# Nanobody recognition of an aldo-keto reductase

The target was an aldo-keto reductase from Lactobacillaceae.

Target sequence: MDVVEDQYSLIHREAEQELFPYLRENNISFVPFFPLASGLLTGKYTKELSFPEGDIRSENPDFKGERFERIIDKVNEVSKIAKTHDVSTAQLVLAWYMKNPDITVVIPGAKKAEQVASNAKAMQVILSNDEYDKINAIFE

Starting nanobody, numbered sequentially like the target: QVQLVESGGGLVQAEGSLRLSCLVSGDDLSDYSIGWYRQAPGKQREFVARILRDGSTYYADSVRGRFTISKDNSKKTLYLQMGSLQPEDTAVYYCRLGYYSRYWGQGTQVTVSS

Predicted structure:
């Protein structure tokens, strides 16, 4: 079974343009890495975030300026949907990947070698088609 | 089989207006979200606007306040009213049905001269 791993998340959609059509045509599986975008997609950050000098996040464009603030606004909209499912924002984002037809499997964070089953609550989330479309529209 | 046909593109001077149309055949437009995307020469395709099944609309920041997305379910047609056009709006404009499929139209060229 052929598998491709590449960066893909709600805030990094470049794989959708040419890679996903190619993988589908050739029956190749896709596994995203950084699916929670260094924590940005978990809801743990606010716009008032500041970094200690030398913090590697201070050099990441996703954590800078207007882009960072727009990401936070978008994540806050997703958090409202997560509340209606009684789950964390991270669990709702994982559910979005599981509903995405171009994604074969998602492996969360630092526990990727052991823990798909430990995310059982995310696996039980059933997003409606309307919720899925809304999440997509928020992050476009 | 679903088909998407864009029309209404053309050459227009800066600050001008155009209205794009996307005719959807082979399915019921009311069952889907549908949106506009564009691709300028040498750039990746980017989102412009989307209208959801419930009528909610979403716009890229670069077009907010200048463009209006709408649809007419009885005519199976999606529209994009583009106002205050600028040279940077020059692109091929595509419609896309939903997010699950690769249903794209062939595109319509919009060229905005300065």
């Amino acid at each position: 079974m052929d598998v491709v791993e590449d960066q893909y998340s709600l805030i990094h959609r470049e794989a959708e343009q040419e890679l996903f059509p190619y993988l589908r045509e050739n029956n190749i599986s896709f596994v995203p890495f950084f699916p929670l975008a260094s924590g940005l997609l978990t809801g743990k950050y606010t716009k008032e975030l500041s970094f200690p000098e030398g913090d590697i996040r201070s050099e990441n464009p996703d954590f800078k300026g207007e882009r960072f603030e727009r990401i936070i606004d978008k994540v806050n909209e997703v958090s409202k949907i997560a509340k209606t499912h009684d789950v964390s924002t991270a669990q709702l984002v994982l559910a979005w990947y599981m509903k995405n037809p171009d994604i074969t499997v998602v492996i969360p964070g630092a526990k990727k070698a052991e823990q798909v089953a430990s995310n059982a609550k995310a696996m039980q989330v059933i997003l409606s088609n309307d919720e899925y479309d809304k999440i997509n529209a928020i992050f476009e | 089989q679903v088909q998407l046909v864009e029309s209404g593109g053309g050459l227009v001077q800066a600050e001008g207006s155009l209205r794009l149309s996307c005719l959807v055949s082979g399915d019921d437009l009311s069952d889907y979200s549908i949106g506009w995307y564009r691709q300028a020469p040498g750039k990746q395709r980017e989102f412009v606007a989307r209208i959801l099944r419930d009528g909610s609309t979403y716009y890229a920041d670069s077009v907010r306040g200048r463009f209006t997305i709408s649809k007419d379910n009885s005519k199976k047609t999606l529209y994009l009213q583009m106002g205050s056009l600028q040279p940077e709006d020059t692109a091929v404009y595509y419609c896309r049905l939903g997010y699950y499929s690769r249903y794209w139209g062939q595109g319509t060229q919009v060229t905005v001269s300065s």

All structures and binding effects described here were computed rather than measured, and may be mistaken.

## Step 1. Ser33Thr

The binder's Ser33, in CDR1, only grazed the target's Asp133 and was swapped for threonine. Predicted affinity fell, and the starting design was retained. The variant could not be placed reliably on the target, so no contacts explained the cost of the added methyl group.

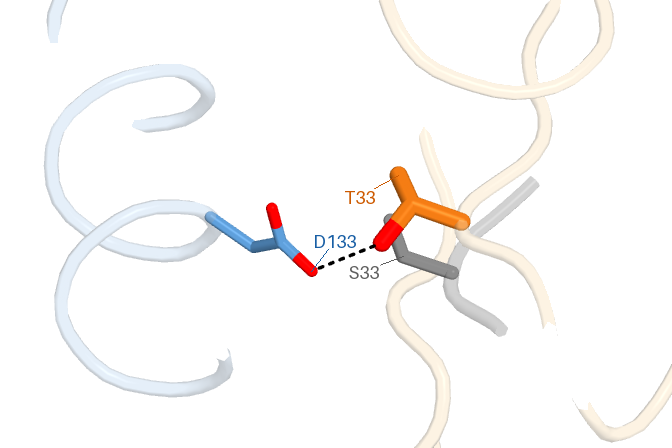
Ser33Thr beside the target's Asp133, with the old side chain gray, the new one orange and target residues blue. Here and below, any dashes link polar atoms that lie close in one sampled model; some don't hold up in repeat predictions, and the text doesn't count them.

## Step 2. Tyr100Gly

Glycine replaced Tyr100 of CDR3, which lay against the target's Pro101 and Tyr132. Predicted affinity was essentially unchanged, and the swap was not adopted. Gly100 made no lasting contact, suggesting that the ring had brought little net benefit.

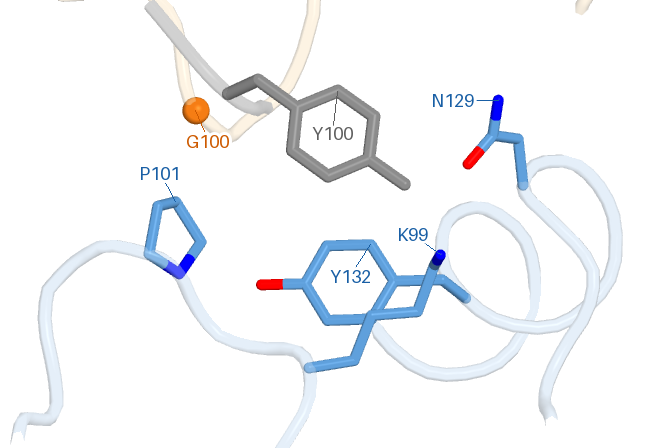
Tyr100Gly near the target's Pro101 and Tyr132.

## Step 3. Leu52Pro, Tyr100Gln and Ser101Met

Leu52 of CDR2, resting on the target's Asp133 and Lys134, became proline. In CDR3, glutamine replaced Tyr100 beside the target's Pro101 and Tyr132, and methionine replaced Ser101, which skimmed the target's Arg24.

The calculation disfavored the combination, and it was dropped. No dependable binding mode emerged. Proline may have distorted CDR2, but its effect was not isolated.

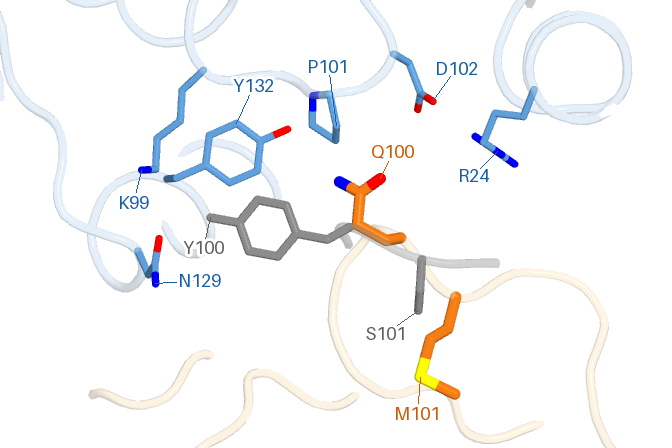
Tyr100Gln and Ser101Met with the target's Arg24, Pro101 and Tyr132.

## Step 4. Tyr100Ser

The binder's Tyr100, still against the target's Pro101 and Tyr132, was swapped for serine. Predicted affinity rose sharply, making this the best design so far.

Ser100 kept the contact with Pro101, and the binder's Arg53 gained packing against the target's Asp130. Removing the ring could hardly be the whole explanation, since glycine had brought no gain. Serine may have relieved crowding without loosening the loop as much.

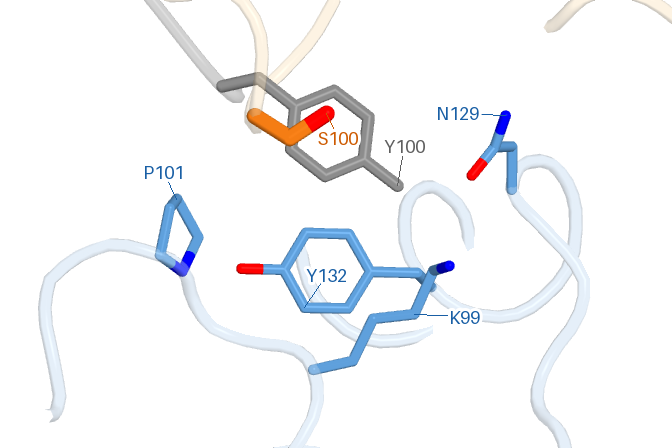
Tyr100Ser near the target's Pro101 and Tyr132.

## Step 5. Leu52Phe and Arg102Gln

With Ser100 carried forward, phenylalanine replaced the binder's Leu52, which touched the target's Asp133 and Lys134. Glutamine replaced Arg102 of CDR3, whose positive charge lay near that of the target's Arg24.

The variant was predicted to bind more weakly and was set aside. Phe52 kept leucine's partners, and Gln102 only brushed Arg24, but the binder's Arg45 lost a backbone hydrogen bond to the target's Gln17. Any relief of charge repulsion was apparently outweighed.

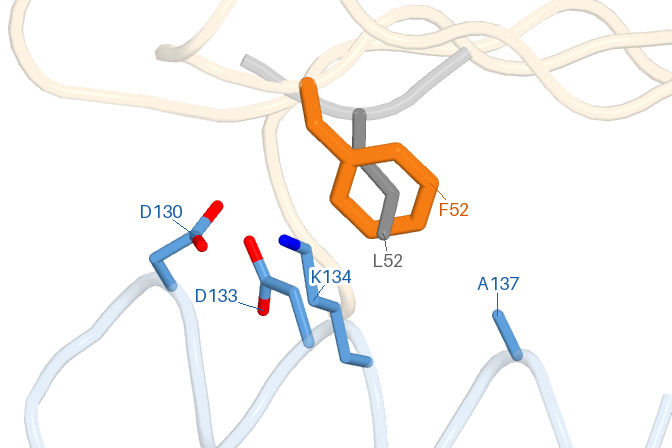
Leu52Phe beside the target's Asp133 and Lys134.

## Step 6. Ser33Thr and Ser101Gly

In the best design so far, Ser33 lay against the target's Asp133 and hydrogen-bonded to it, while the binder's Ser101 had no stable partner. They became threonine and glycine, respectively.

Predicted affinity fell steeply, and neither swap was kept. Disturbance of the Asp133 bond was a possible cause, but the modelled complex was too uncertain to show it.

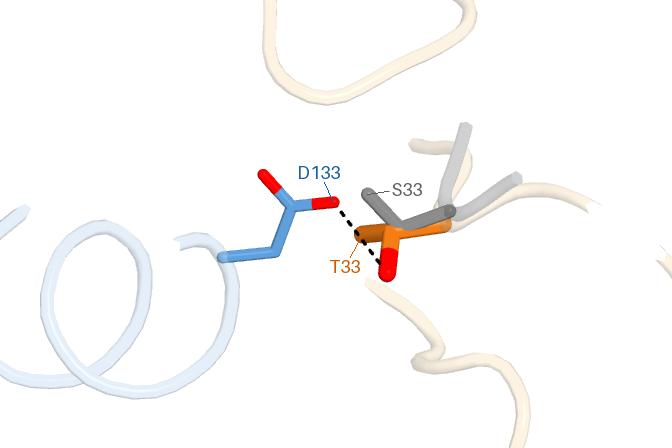
Ser33Thr with the target's Asp133.

## Step 7. Ser33Thr, Ser101Gly and Arg102Gln

The same swaps, at the hydrogen-bonded Ser33 and the unengaged Ser101, were joined by glutamine in place of the binder's Arg102, near the target's Arg24. The set was disfavored relative to the best design so far and discarded.

Thr33 touched the target's Asp133 without a hydrogen bond, and neither Gly101 nor Gln102 held a contact. The binder's Tyr37, Leu52 and Arg53 also lost packing. The decline was milder than in step 6, perhaps because glutamine removed the repulsion with Arg24.

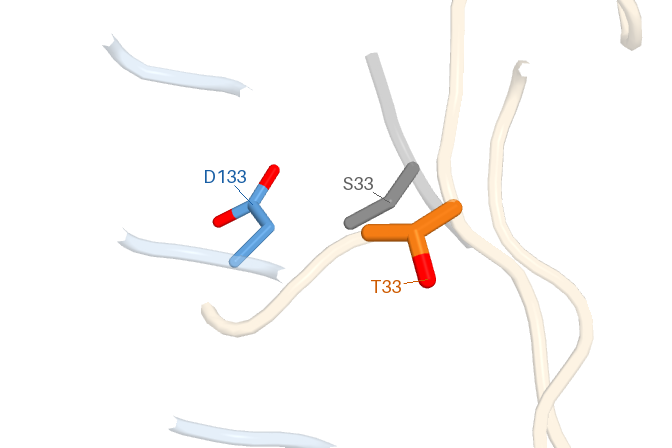
Ser33Thr next to the target's Asp133.

## Step 8. Leu52Arg and Arg53Asn

In CDR2, arginine replaced Leu52, which rested on the target's Asp133 and Lys134. Asparagine replaced Arg53, which formed a salt bridge with the target's Asp130.

The calculation strongly disfavored the pair, which was dropped. No credible placement was found. Neutral asparagine could not preserve the salt bridge, and the relocated positive charge may have come too close to Lys134.

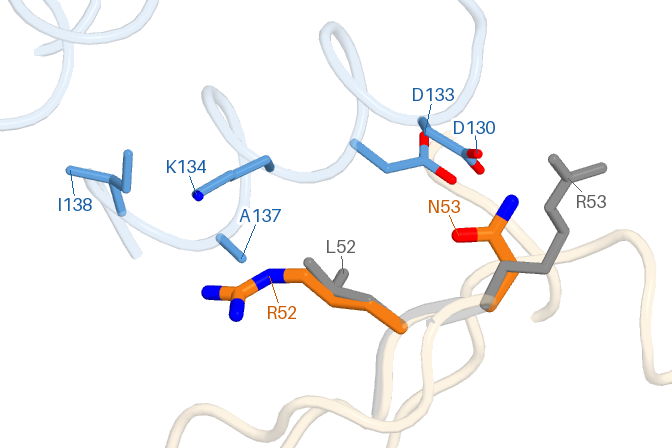
Leu52Arg and Arg53Asn laid onto the earlier design's pose, near the target's Asp130, Asp133 and Lys134.

## Step 9. Ser33Gly, Tyr58Thr and Arg96His

Glycine replaced the binder's Ser33, the hydrogen-bond partner of the target's Asp133. Tyr58 of CDR2, lying on the target's Ala137 and Ile138, became threonine, and Arg96 of CDR3, just reaching the target's Glu140, became histidine.

This variant was predicted to bind much more weakly and was not retained. Its position on the target was unresolved, so the loss of a hydroxyl, a ring or a charge could each have contributed.

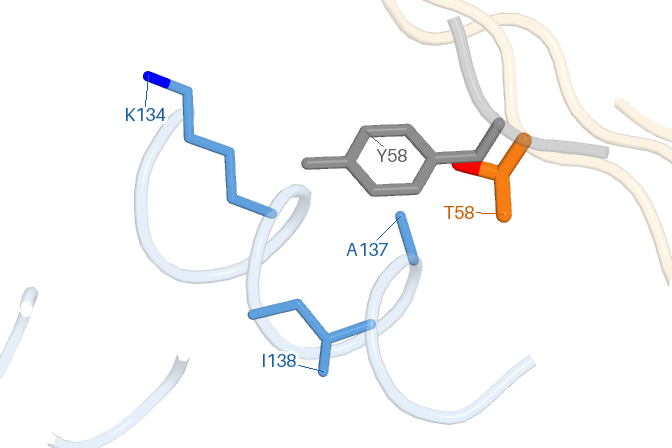
Tyr58Thr near the target's Ala137 and Ile138.

## Step 10. Ser33Thr and Tyr58Gly

The binder's Ser33, bonded to the target's Asp133, became threonine, while its Tyr58, against the target's Ala137 and Ile138, became glycine. Predicted affinity rose, and both swaps were carried forward.

The nanobody shifted on the target. Thr33 kept the hydrogen bond, and Gly58 had no persistent contact. The binder's Arg45, Arg50 and Arg53 gained packing against the target's Gln17, Glu140 and Asn129, respectively, while its Tyr37 let go of Glu140 and its Leu52 eased off the target's Lys134. Removing the ring may have allowed an orientation that accommodated threonine, although Tyr58Gly was never tried alone.

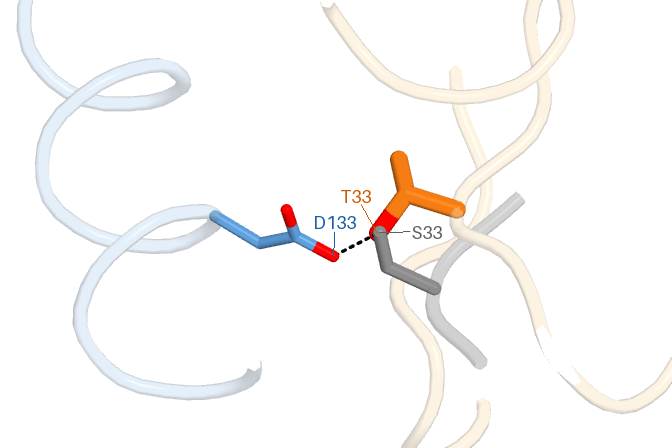
Ser33Thr and the target's Asp133.

## Step 11. Tyr99Leu

Leucine replaced Tyr99 of CDR3, which lay across the target's Asp133 and Asn136 and hydrogen-bonded to its Glu140. A large fall in predicted affinity followed, and tyrosine stayed. No trustworthy complex was obtained. Leucine has neither a flat ring nor a hydroxyl, so it probably compromised both interactions.

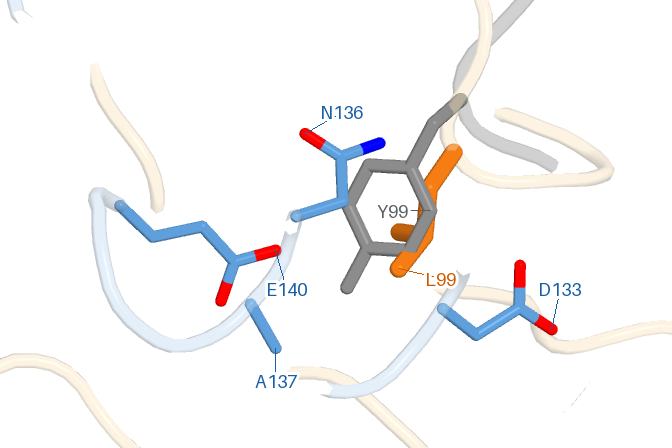
Tyr99Leu among the target's Asp133, Asn136 and Glu140.

## Step 12. Leu52Phe, Tyr99Trp and Ser101Thr

The binder's Leu52, now only grazing the target's Asp133, Lys134 and Ala137, became phenylalanine. Its Tyr99, bonded to the target's Glu140, became tryptophan. Threonine replaced its Ser101, which now touched the target's Phe20 and Pro21 and hydrogen-bonded to the target's Asp102.

The combination was heavily disfavored and set aside. Phe52 packed more closely, Trp99 hydrogen-bonded to Asp133, and Thr101 bonded to the backbone of the target's Glu16. However, the former bonds from positions 99 and 101 disappeared, as did framework contacts from Arg45 to the target's Gln17 and from Phe47 to Glu140. The new contacts apparently could not compensate.

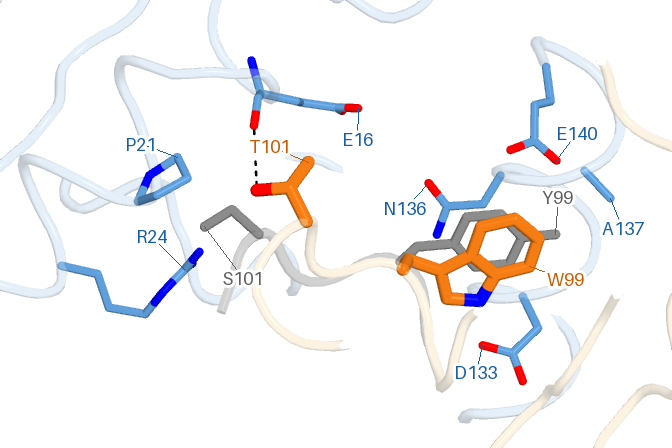
Tyr99Trp and Ser101Thr with the target's Glu16, Asp133 and Glu140.

## Step 13. Thr33Gly, Asp54Met and Ser101Arg

Glycine replaced the binder's Thr33, bonded to the target's Asp133, and methionine replaced Asp54 of CDR2, which skimmed the target's Lys134. Arginine replaced the binder's Ser101, beside the target's Phe20, Pro21 and Asp102.

Predicted affinity fell markedly, and all three swaps were discarded. The binding mode was uncertain. Arginine may have been too large for serine's site, and glycine lacked the hydroxyl of Thr33.

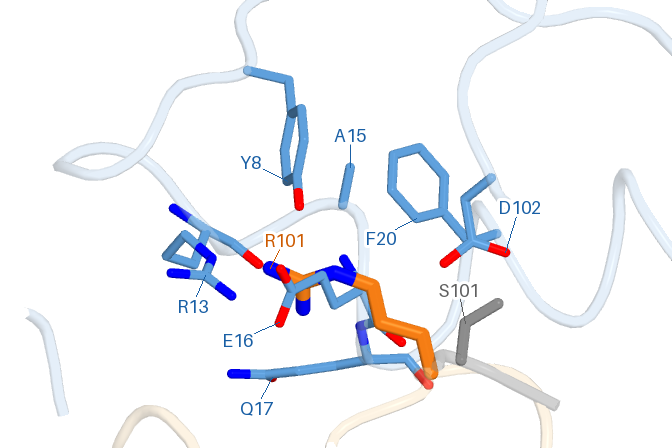
Ser101Arg laid onto the earlier design's pose, near the target's Glu16, Phe20 and Asp102.

## Step 14. Tyr99Phe

The binder's Tyr99, against the target's Asp133 and Asn136 and bonded to its Glu140, was swapped for phenylalanine. The variant was predicted to bind more weakly, so tyrosine remained.

Phe99 preserved the packing but lost the hydrogen bond. Together with the larger decline for leucine, this suggested that both the hydroxyl and the ring contributed.

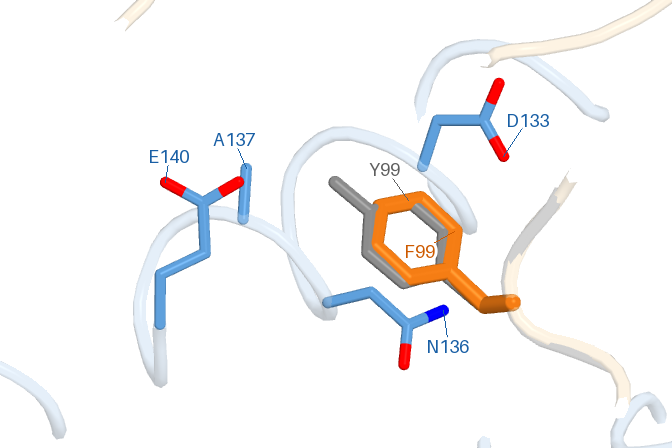
Tyr99Phe among the target's Asp133, Asn136 and Glu140.

## Step 15. Arg50Asn

Asparagine replaced Arg50 of CDR2, which lay against the target's Glu140 in a salt bridge. The calculation strongly disfavored the swap, and arginine was kept.

Asn50 scarcely reached the target's Ala137 and Glu140. The binder's Tyr99 also lost its bond to Glu140, although its Tyr37 gained one. That neutral donor seemed a poor substitute for arginine's charge and reach.

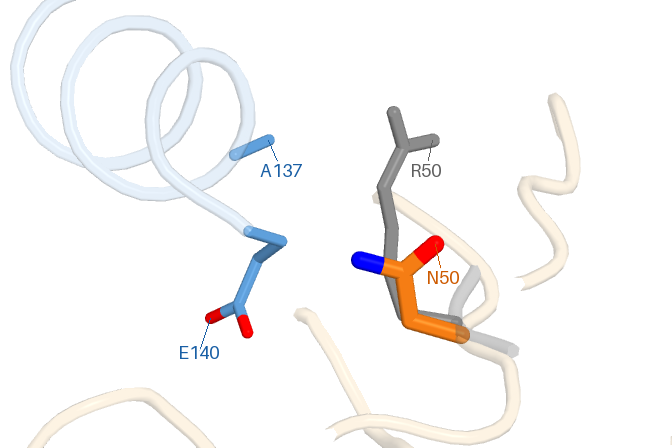
Arg50Asn beside the target's Ala137 and Glu140.

## Step 16. Thr33Val and Arg53Trp

Valine replaced the binder's Thr33, bonded to the target's Asp133. Tryptophan replaced the binder's Arg53, which touched the target's Asn129 and formed salt bridges with its Asp130 and Asp133.

Much weaker binding was predicted, and the pair was dropped. The nanobody found no well-defined placement. Both swaps put largely nonpolar groups beside carboxylates, plausibly depriving them of partners, but their separate costs were unknown.

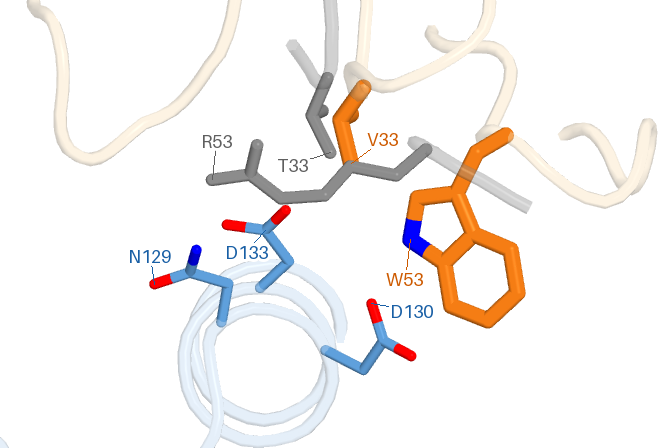
Thr33Val and Arg53Trp near the target's Asn129, Asp130 and Asp133.

## Step 17. Ser101Gly, Arg102Gln and Tyr103Gly

In CDR3, glycine replaced Ser101, which touched the target's Phe20 and Pro21 and bonded to its Asp102. Glutamine replaced the binder's Arg102, against the target's Arg24, and glycine replaced the binder's Tyr103, which had no regular partner. The calculation favored the set, and it was adopted.

Gly101 kept the backbone hydrogen bond to Asp102. Gln102 lay against Arg24 and hydrogen-bonded to Asp102 and the backbone of Phe20, while the binder's Trp104 gained packing on the target's Gln17. A neutral amide probably suited this patch of mixed charge. Yet Gly101 and Gln102 had found no partners in step 7, so their contacts may have depended on the shifted orientation or on Gly103.

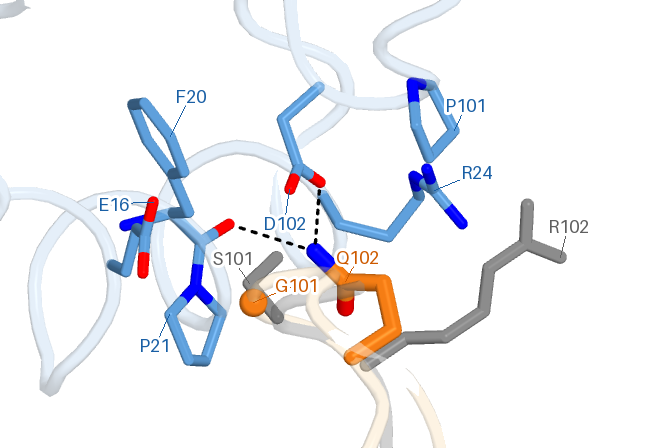
Ser101Gly and Arg102Gln with the target's Phe20, Arg24 and Asp102.

## What the target wants from a binder

The best design overall came from step 17 and carried Ser33Thr, Tyr58Gly, Tyr100Ser, Ser101Gly, Arg102Gln and Tyr103Gly. It was predicted to bind far more tightly than the starting nanobody, with a confidently modelled interface.

Final sequence: QVQLVESGGGLVQAEGSLRLSCLVSGDDLSDYTIGWYRQAPGKQREFVARILRDGSTGYADSVRGRFTISKDNSKKTLYLQMGSLQPEDTAVYYCRLGYSGQGWGQGTQVTVSS

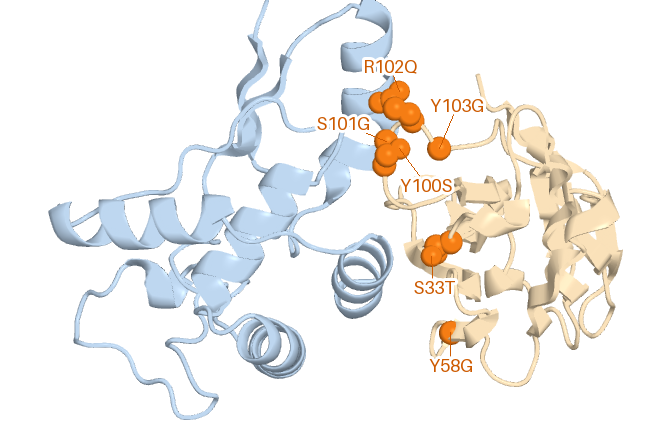
The final complex, with the target pale blue, the binder pale orange and side chains that differ from the start as orange spheres.

The predictions favored positive charges and hydrogen-bond donors facing the target's acidic stretch from Asp130 to Glu140. Single swaps gave the clearest support for a long, cationic arginine at binder position 50 and for tyrosine's ring and hydroxyl at 99, both engaging Glu140. The binder's Thr33 and Arg53 offered a hydroxyl and a charge to Asp133. Its Arg96 formed a salt bridge with the target's Glu16, while framework residues Arg45 and Trp104 met the target's Gln17 and Phe47 met Glu140.

Near the target's Arg24, Pro101 and Asp102, the calculation preferred small or neutral polar binder residues: serine at 100 and, as a set, glycine, glutamine and glycine at 101 to 103. Threonine at 33 was favored only once position 58 was glycine.

The predictions argued against stripping the target's carboxylates of charged or hydroxyl-bearing partners. Variants that enlarged binder position 101 or replaced Leu52 were also disfavored, though those swaps always came with others.